Student: A histidine on one strand of the target offers its backbone to a nanobody. What surrounds it? The target is a HicB-like antitoxin domain-containing protein from Chloroflexota.

Target sequence: MPNKKPSIEFKIDIIVKPDEGGFHAYCPALKGLHVGGDTKEEALQNARDAATAYLESLIKHGDPIPLRVVRRESKSVSSNISRYTEELKVACII

Starting nanobody: EVQLLESGGGEVQPGGSLRLSCAASGSTFRVLSMSWYRQAPGKQREWVSTISLLGTIRYAESVKGRFTISRDNAKNTLYLQMSSLRAEDTAVYYCARYELAFGPIFNSKKYWGQGTLVTVKP

Computed backbone of the complex, before any changes:
């Protein structure tokens, strides 16, 4: 049988909002993840990359993985806030 | 403290080529997106190109087909291959990047280089 690098796919929400001179992104399910970007797309991509690193660290250390799916908040009416549901492929090495 | 240093600038004839590099000292845990900007005399700094950690690339319309951005993730070094250079490409070129900073593993901060001058002679 061919050997295949194991990976796990995660579905998480990323929030992108304007910030002084650019954009700020974070993952509600991943405490302490806060990244910037000059555009929404850059902030989103940086958040994907940072979230992947966060999850890899949790897996490597055997820490609990938050499995919360963040739903759209009905109280937010700002058109400047964007919510993205992203699928991340994370290397699983024991 | 992270310090970014550009190199490879200089004088070149129209139609010529140059390769810019940007290296860092004091790198942190993970480098995210990296970008080139430029500022011509008397003008505002303008975005040139960005490459993400995973290799997604974007260019300003004015440089598409002439400039190639690349990165070496093992060395965290950013490159800009410039070809078919024109007088309007004369500018100071700046390296910028987002990286996760010391402290909380997942905070990012943007860093700027000092710039390298590119002059395309008439």
């Amino acid at each position: 049988m061919p050997n295949k690098k194991p990976s796990i796919e995660f579905k998480i929400d990323i929030i992108v909002k304007p910030d002084e001179g650019g954009f700020h992104a974070y993952c509600p399910a991943l405490k302490g993840l806060h990244v910037g970007g000059d555009t929404k797309e850059e902030a989103l991509q940086n958040a994907r990359d940072a979230a992947t690193a966060y999850l890899e660290s949790l897996i490597k250390h055997g820490d609990p993985i938050p499995l919360r799916v963040v739903r759209r908040e009905s109280k937010s009416v700002s058109s400047n806030i964007s919510r993205y549901t992203e699928e991340l492929k994370v290397a699983c090495i024991i | 403290e992270v310090q970014l240093l550009e190199s490879g600038g200089g004088e070149v004839q129209p139609g010529g080529s140059l390769r810019l590099s940007c290296a860092a000292s004091g790198s942190t845990f993970r480098v995210l997106s990296m970008s080139w900007y430029r500022q011509a005399p008397g003008k505002q700094r303008e975005w040139v190109s960005t490459i993400s950690l995973l290799g997604t690339i974007r260019y300003a319309e004015s440089v598409k087909g002439r400039f190639t951005i690349s990165r070496d993730n093992a060395k965290n070094t950013l490159y800009l291959q410039m070809s078919s250079l024109r007088a309007e490409d004369t500018a100071v070129y700046y390296c910028a990047r987002y990286e996760l900073a010391f402290g909380p593993i997942f905070n990012s901060k943007k860093y700027w280089g000092q710039g390298t001058l590119v002059t395309v002679k008439p």

Tutor: That is His34, and the site spans its strand, adjoining loops and a helical face. Every structure and binding outcome here is computed, with none measured in an assay. Numbering is sequential along each chain, not by an antibody scheme.

Student: The first design has L53R and Y98D. Binder Leu53 rests on target Asp49; Tyr98, in CDR3, covers Gly36, Gly37 and Glu42 and hydrogen-bonds to Asp38 and the Gly37 backbone. What happens?

Tutor: The predicted effect is strongly negative, with no reliable pose. Aspartate near acidic target residues may be repelled, but either substitution could be responsible.

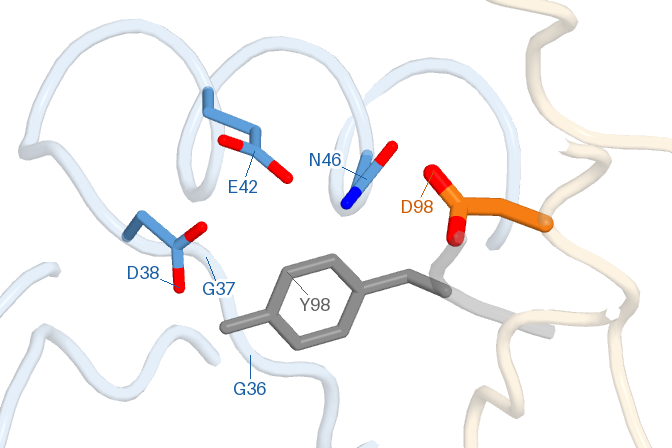
Y98D, old side chain gray and new orange, with target Gly36, Gly37, Asp38 and Glu42 in blue. Only one of the repeated predictions is pictured each time, with dashes for its possible hydrogen bonds; only those that persist from model to model count as bonds in the text.

Student: And F106W? In CDR3, Phe106 touches target Leu33, Ala53 and Tyr54 and pairs backbones with His34.

Tutor: It is computed to be favorable and becomes the incumbent, our running best. Tryptophan keeps those contacts, reaches Ser57 and adds a backbone bond to Gly32. Its larger ring probably fills the space between strand and helix better.

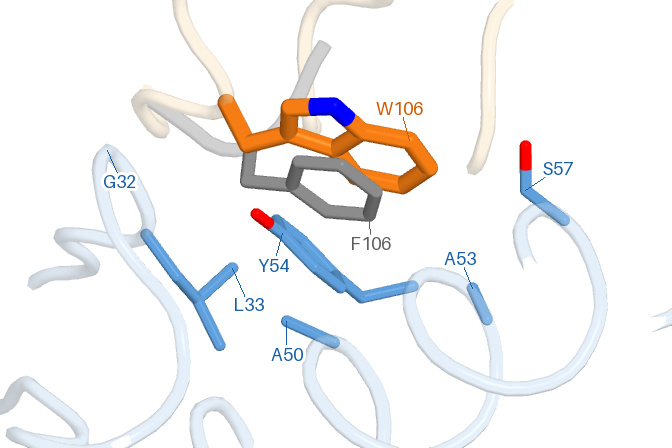
F106W with target Gly32, Leu33, Ala53, Tyr54 and Ser57.

Student: What about S52K with Y98G? Ser52, in CDR2, now only grazes target Gln45, while Tyr98 covers the glycine pair.

Tutor: This is a much poorer predicted binder, lacking a dependable pose. Losing the ring or crowding in a lysine could each explain it.

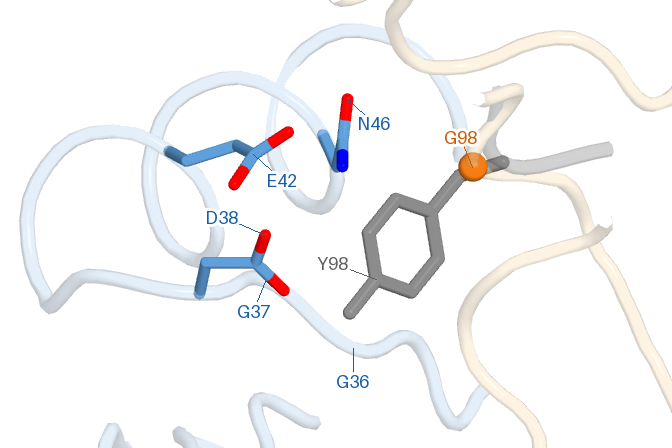
Y98G, overlaid on the earlier pose, with target Gly36, Gly37 and Asp38.

Student: R30S and R58K? Arg30, in CDR1, touches target Ala53 and salt-bridges to Glu56; Arg58, in CDR2, bridges to Glu41.

Tutor: Together they are computed to be very unfavorable. Ser30 has no stable partner, Lys58 merely brushes Glu41, and binder Trp106 loses Ala53 and Ser57. Neither substitution can be blamed separately.

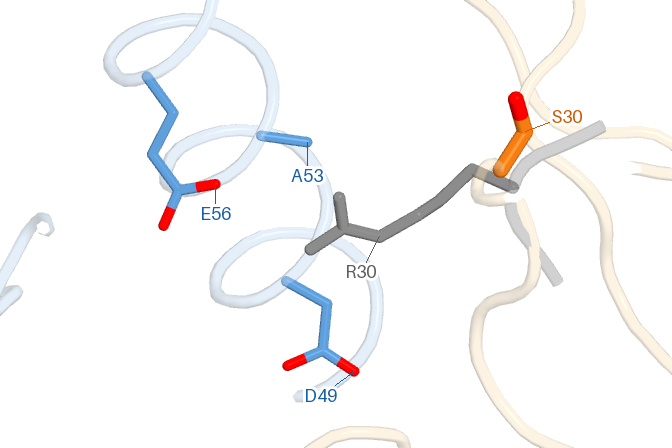
R30S with target Asp49, Ala53 and Glu56.

Student: How does W106Y fare? The tryptophan lies against target Leu33, Ala53, Tyr54 and Ser57.

Tutor: Its predicted effect is strongly negative. Tyrosine retains the backbone bonds and hydrogen-bonds to Ser57 but loses Ala53, suggesting that a polar link cannot replace broad packing here.

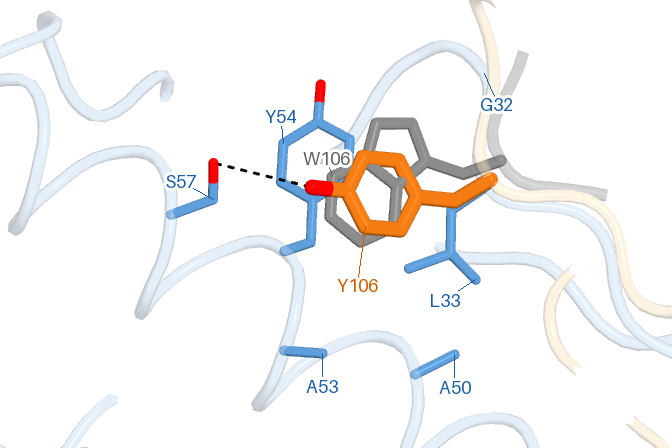
W106Y with target Leu33, Ala53, Tyr54 and Ser57.

Student: T56Y changes a CDR2 threonine that skims target Glu41 and Gln45. What follows?

Tutor: The predicted effect is neutral, so the incumbent stays. Tyrosine packs against both and hydrogen-bonds to Glu41; the contacts don't explain why that brings no gain.

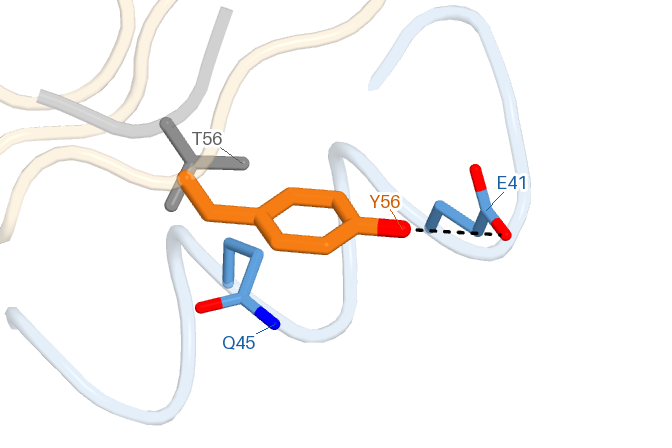
T56Y with target Glu41 and Gln45.

Student: And Y98H with S108N? Tyr98 covers the target's glycines; Ser108, also in CDR3, touches Val35 and bonds to the His34 and Gly36 backbones.

Tutor: The pair gives a far poorer predicted binder with no trustworthy pose. Both positions meet the target's strand, so that fit may be disrupted.

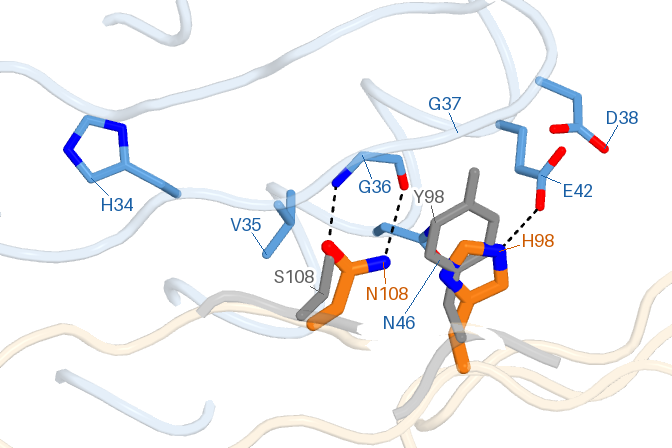
Y98H and S108N with target His34 through Asp38.

Student: What of R30F with Y98E? Arg30 meets target Ala53 and Glu56, and Tyr98 the glycines, Asp38 and Glu42.

Tutor: That is computed to be unfavorable. The nanobody sits differently, with Phe30 on target Gly32 and Tyr54, and Glu98 bridging to Lys60. Perhaps glutamate is unwelcome in the original acidic patch.

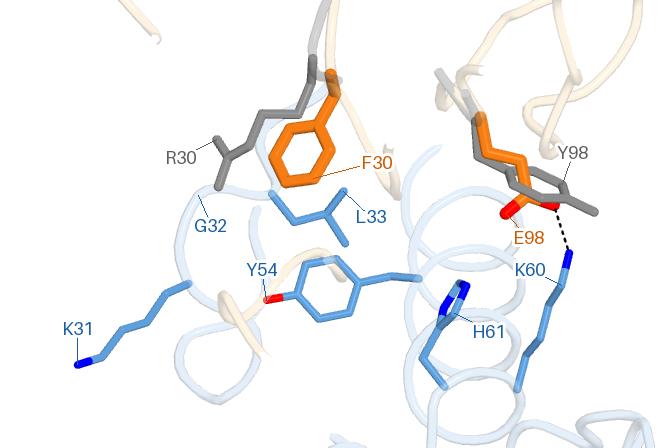
Y98E and R30F, old binder overlaid on the new pose, with target Gly32, Tyr54 and Lys60.

Student: R30I alone also replaces the arginine at target Ala53 and Glu56. How does it compare?

Tutor: The predicted effect is positive, and it joins F106W in the incumbent. Ile30 only grazes Ala53, but binder Leu32 gains Val35 and Ala50, and Ser52 settles against Gln45. The salt bridge appears dispensable, and the benefit may come through neighboring residues.

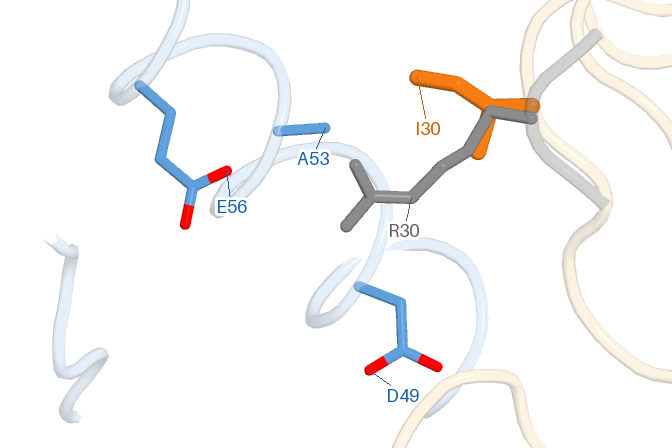
R30I with target Asp49, Ala53 and Glu56.

Student: T50H? In CDR2, Thr50 scarcely reaches target Glu42.

Tutor: It makes a poorer predicted binder. His50 finds no lasting contact, and binder Leu32 loses Val35, possibly because the bulkier ring shifts nearby side chains.

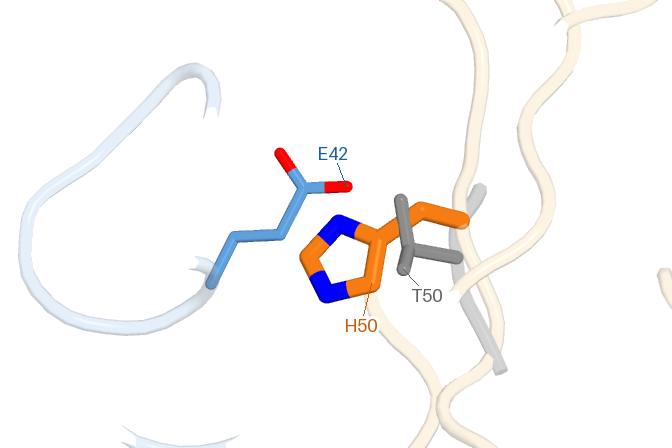
T50H with target Glu42.

Student: Consider L54S and T56I, both in CDR2. Leu54 leans on target Asp49, and Thr56 brushes Gln45.

Tutor: They are computed to be favorable, and both enter the incumbent. Ser54 hydrogen-bonds to Gln45 and Asp49, while Ile56 packs against Gln45. A hydroxyl plausibly suits this polar surface better than leucine, though the credit cannot be divided.

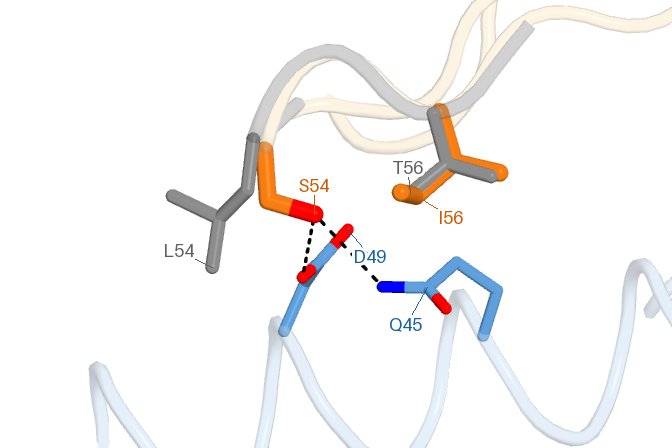
L54S and T56I with target Gln45 and Asp49.

Student: What does L32Y do? Leu32, in CDR1, sits among target Val35, Asn46, Asp49 and Ala50.

Tutor: The predicted effect is sharply negative, and no convincing pose emerges. Tyrosine is probably too large for that recess.

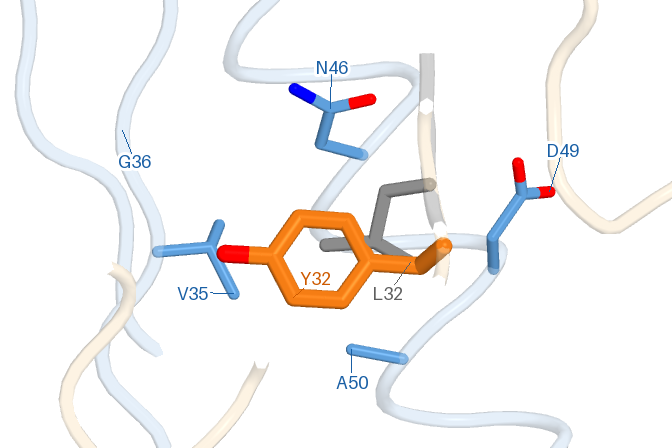
L32Y with target Val35, Asn46, Asp49 and Ala50.

Student: And L32I with S52T? Leu32 occupies that same recess, and Ser52 touches target Gln45.

Tutor: This design is a far poorer predicted binder, again without a reliable pose. Both new side chains branch near the backbone, which may spoil a close fit at either position.

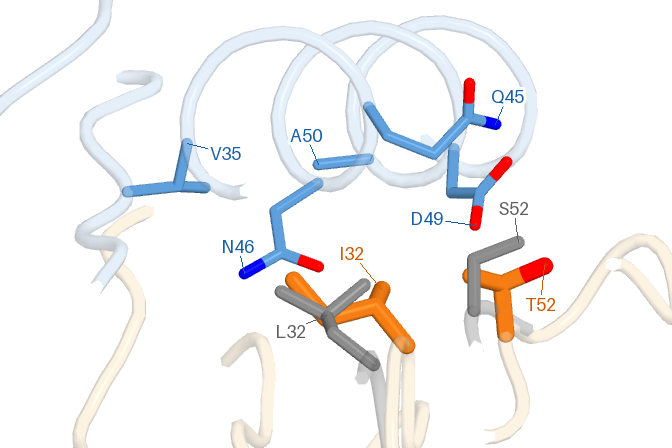
L32I and S52T with target Val35, Gln45, Asn46 and Ala50.

Student: What about Y98L alone? Tyr98 lies over target Gly36, Gly37 and Glu42 and bonds to Asp38.

Tutor: It is computed to be unfavorable. Leucine touches Gly36 and Asn46 but gives up the rest. Glycines leave backbone exposed, which likely suits a flat ring, and leucine has no hydroxyl for Asp38.

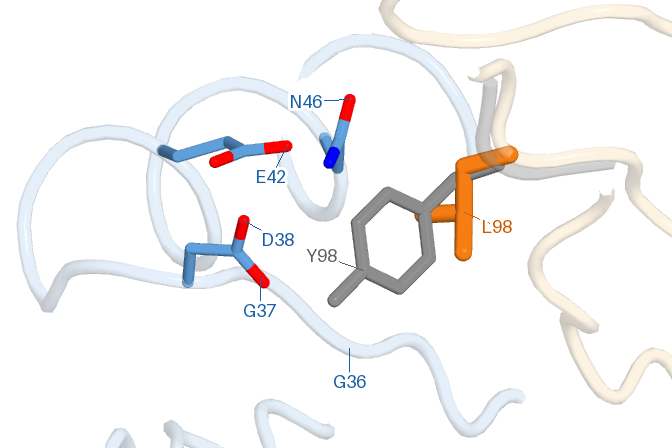
Y98L with target Gly36, Gly37, Asp38 and Asn46.

Student: N107T? In CDR3, Asn107 lightly touches target Gly32 and His34.

Tutor: Predicted binding is essentially unchanged, and the incumbent stands. Threonine just grazes His34, so this side chain probably contributes little.

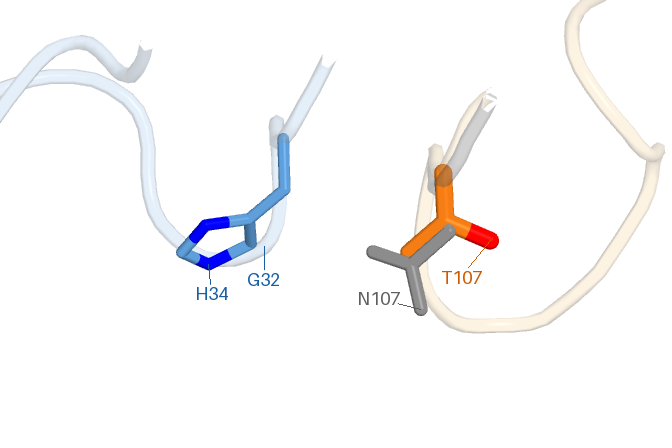
N107T with target Gly32 and His34.

Student: And W106F in this background? Trp106 currently rests on target Ala53, Tyr54 and Ser57.

Tutor: The predicted effect is negative. Phenylalanine keeps the backbone bonds and touches Leu33 and Tyr54 but misses Ala53 and Ser57, again suggesting that tryptophan's reach matters.

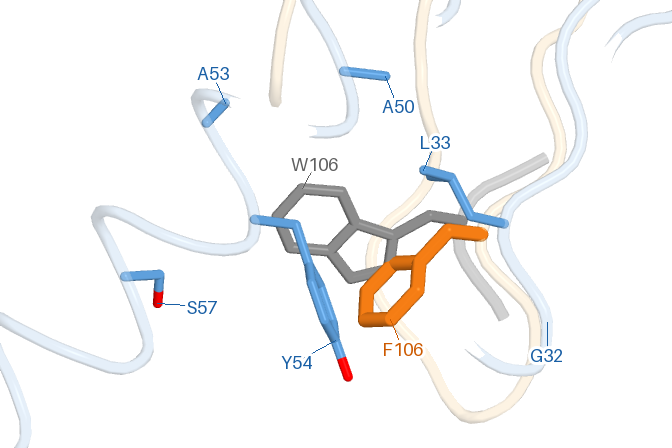
W106F with target Leu33, Ala53, Tyr54 and Ser57.

Student: How about L53T? In CDR2, Leu53 lies against target Asp49 and makes a backbone hydrogen bond with it.

Tutor: It is a poorer predicted binder. Threonine keeps both contacts and adds a hydrogen bond to Asp49, but binder Ser54 loses its own. The two hydroxyls may compete.

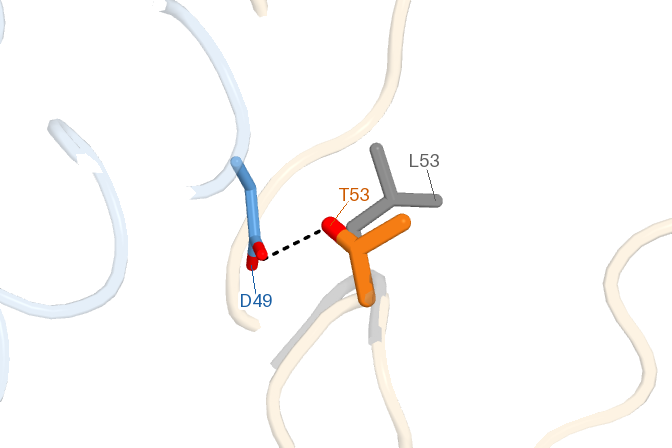
L53T with target Asp49.

Student: Which design comes out best overall?

Tutor: The one carrying R30I, L54S, T56I and F106W, a far better predicted binder than the start, with a confidently modelled interface.

Its sequence: EVQLLESGGGEVQPGGSLRLSCAASGSTFIVLSMSWYRQAPGKQREWVSTISLSGIIRYAESVKGRFTISRDNAKNTLYLQMSSLRAEDTAVYYCARYELAFGPIWNSKKYWGQGTLVTVKP

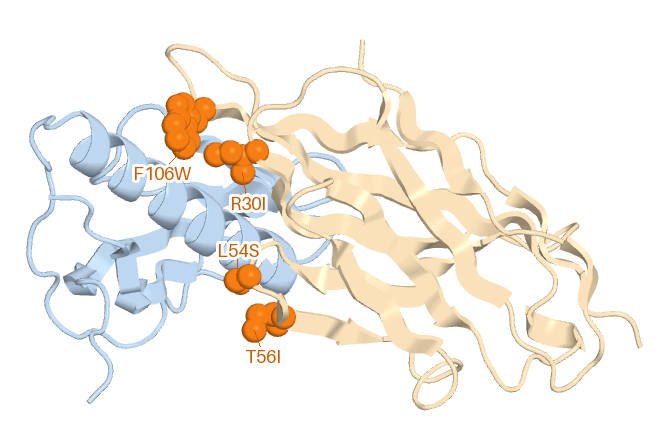
The final complex, target pale blue and binder pale orange, with side chains differing from the start as orange spheres.

Student: So what does this target want from a binder?

Tutor: Along the target's strand, the predictions favor backbone pairing by binder Trp106 and Ser108, with the tryptophan reaching the helix and Tyr98 lying over the glycines. Target Asp38 takes hydrogen bonds from binder Tyr37 and Tyr98 and a salt bridge from Lys110.

Along the helix, they favor binder Leu32 in its recess, isoleucine at 30, leucine at 53, and Ser54 with Ile56 around target Gln45 and Asp49. Binder Ser33 bonds to Glu42 and Asn46, though like Tyr37 and Lys110 it is never varied.

They disfavor smaller rings at 106, replacing Tyr98, and bulky rings at 32 or 50. An added hydrogen bond is no assurance of better predicted binding, especially when it costs packing or a neighbor's bond.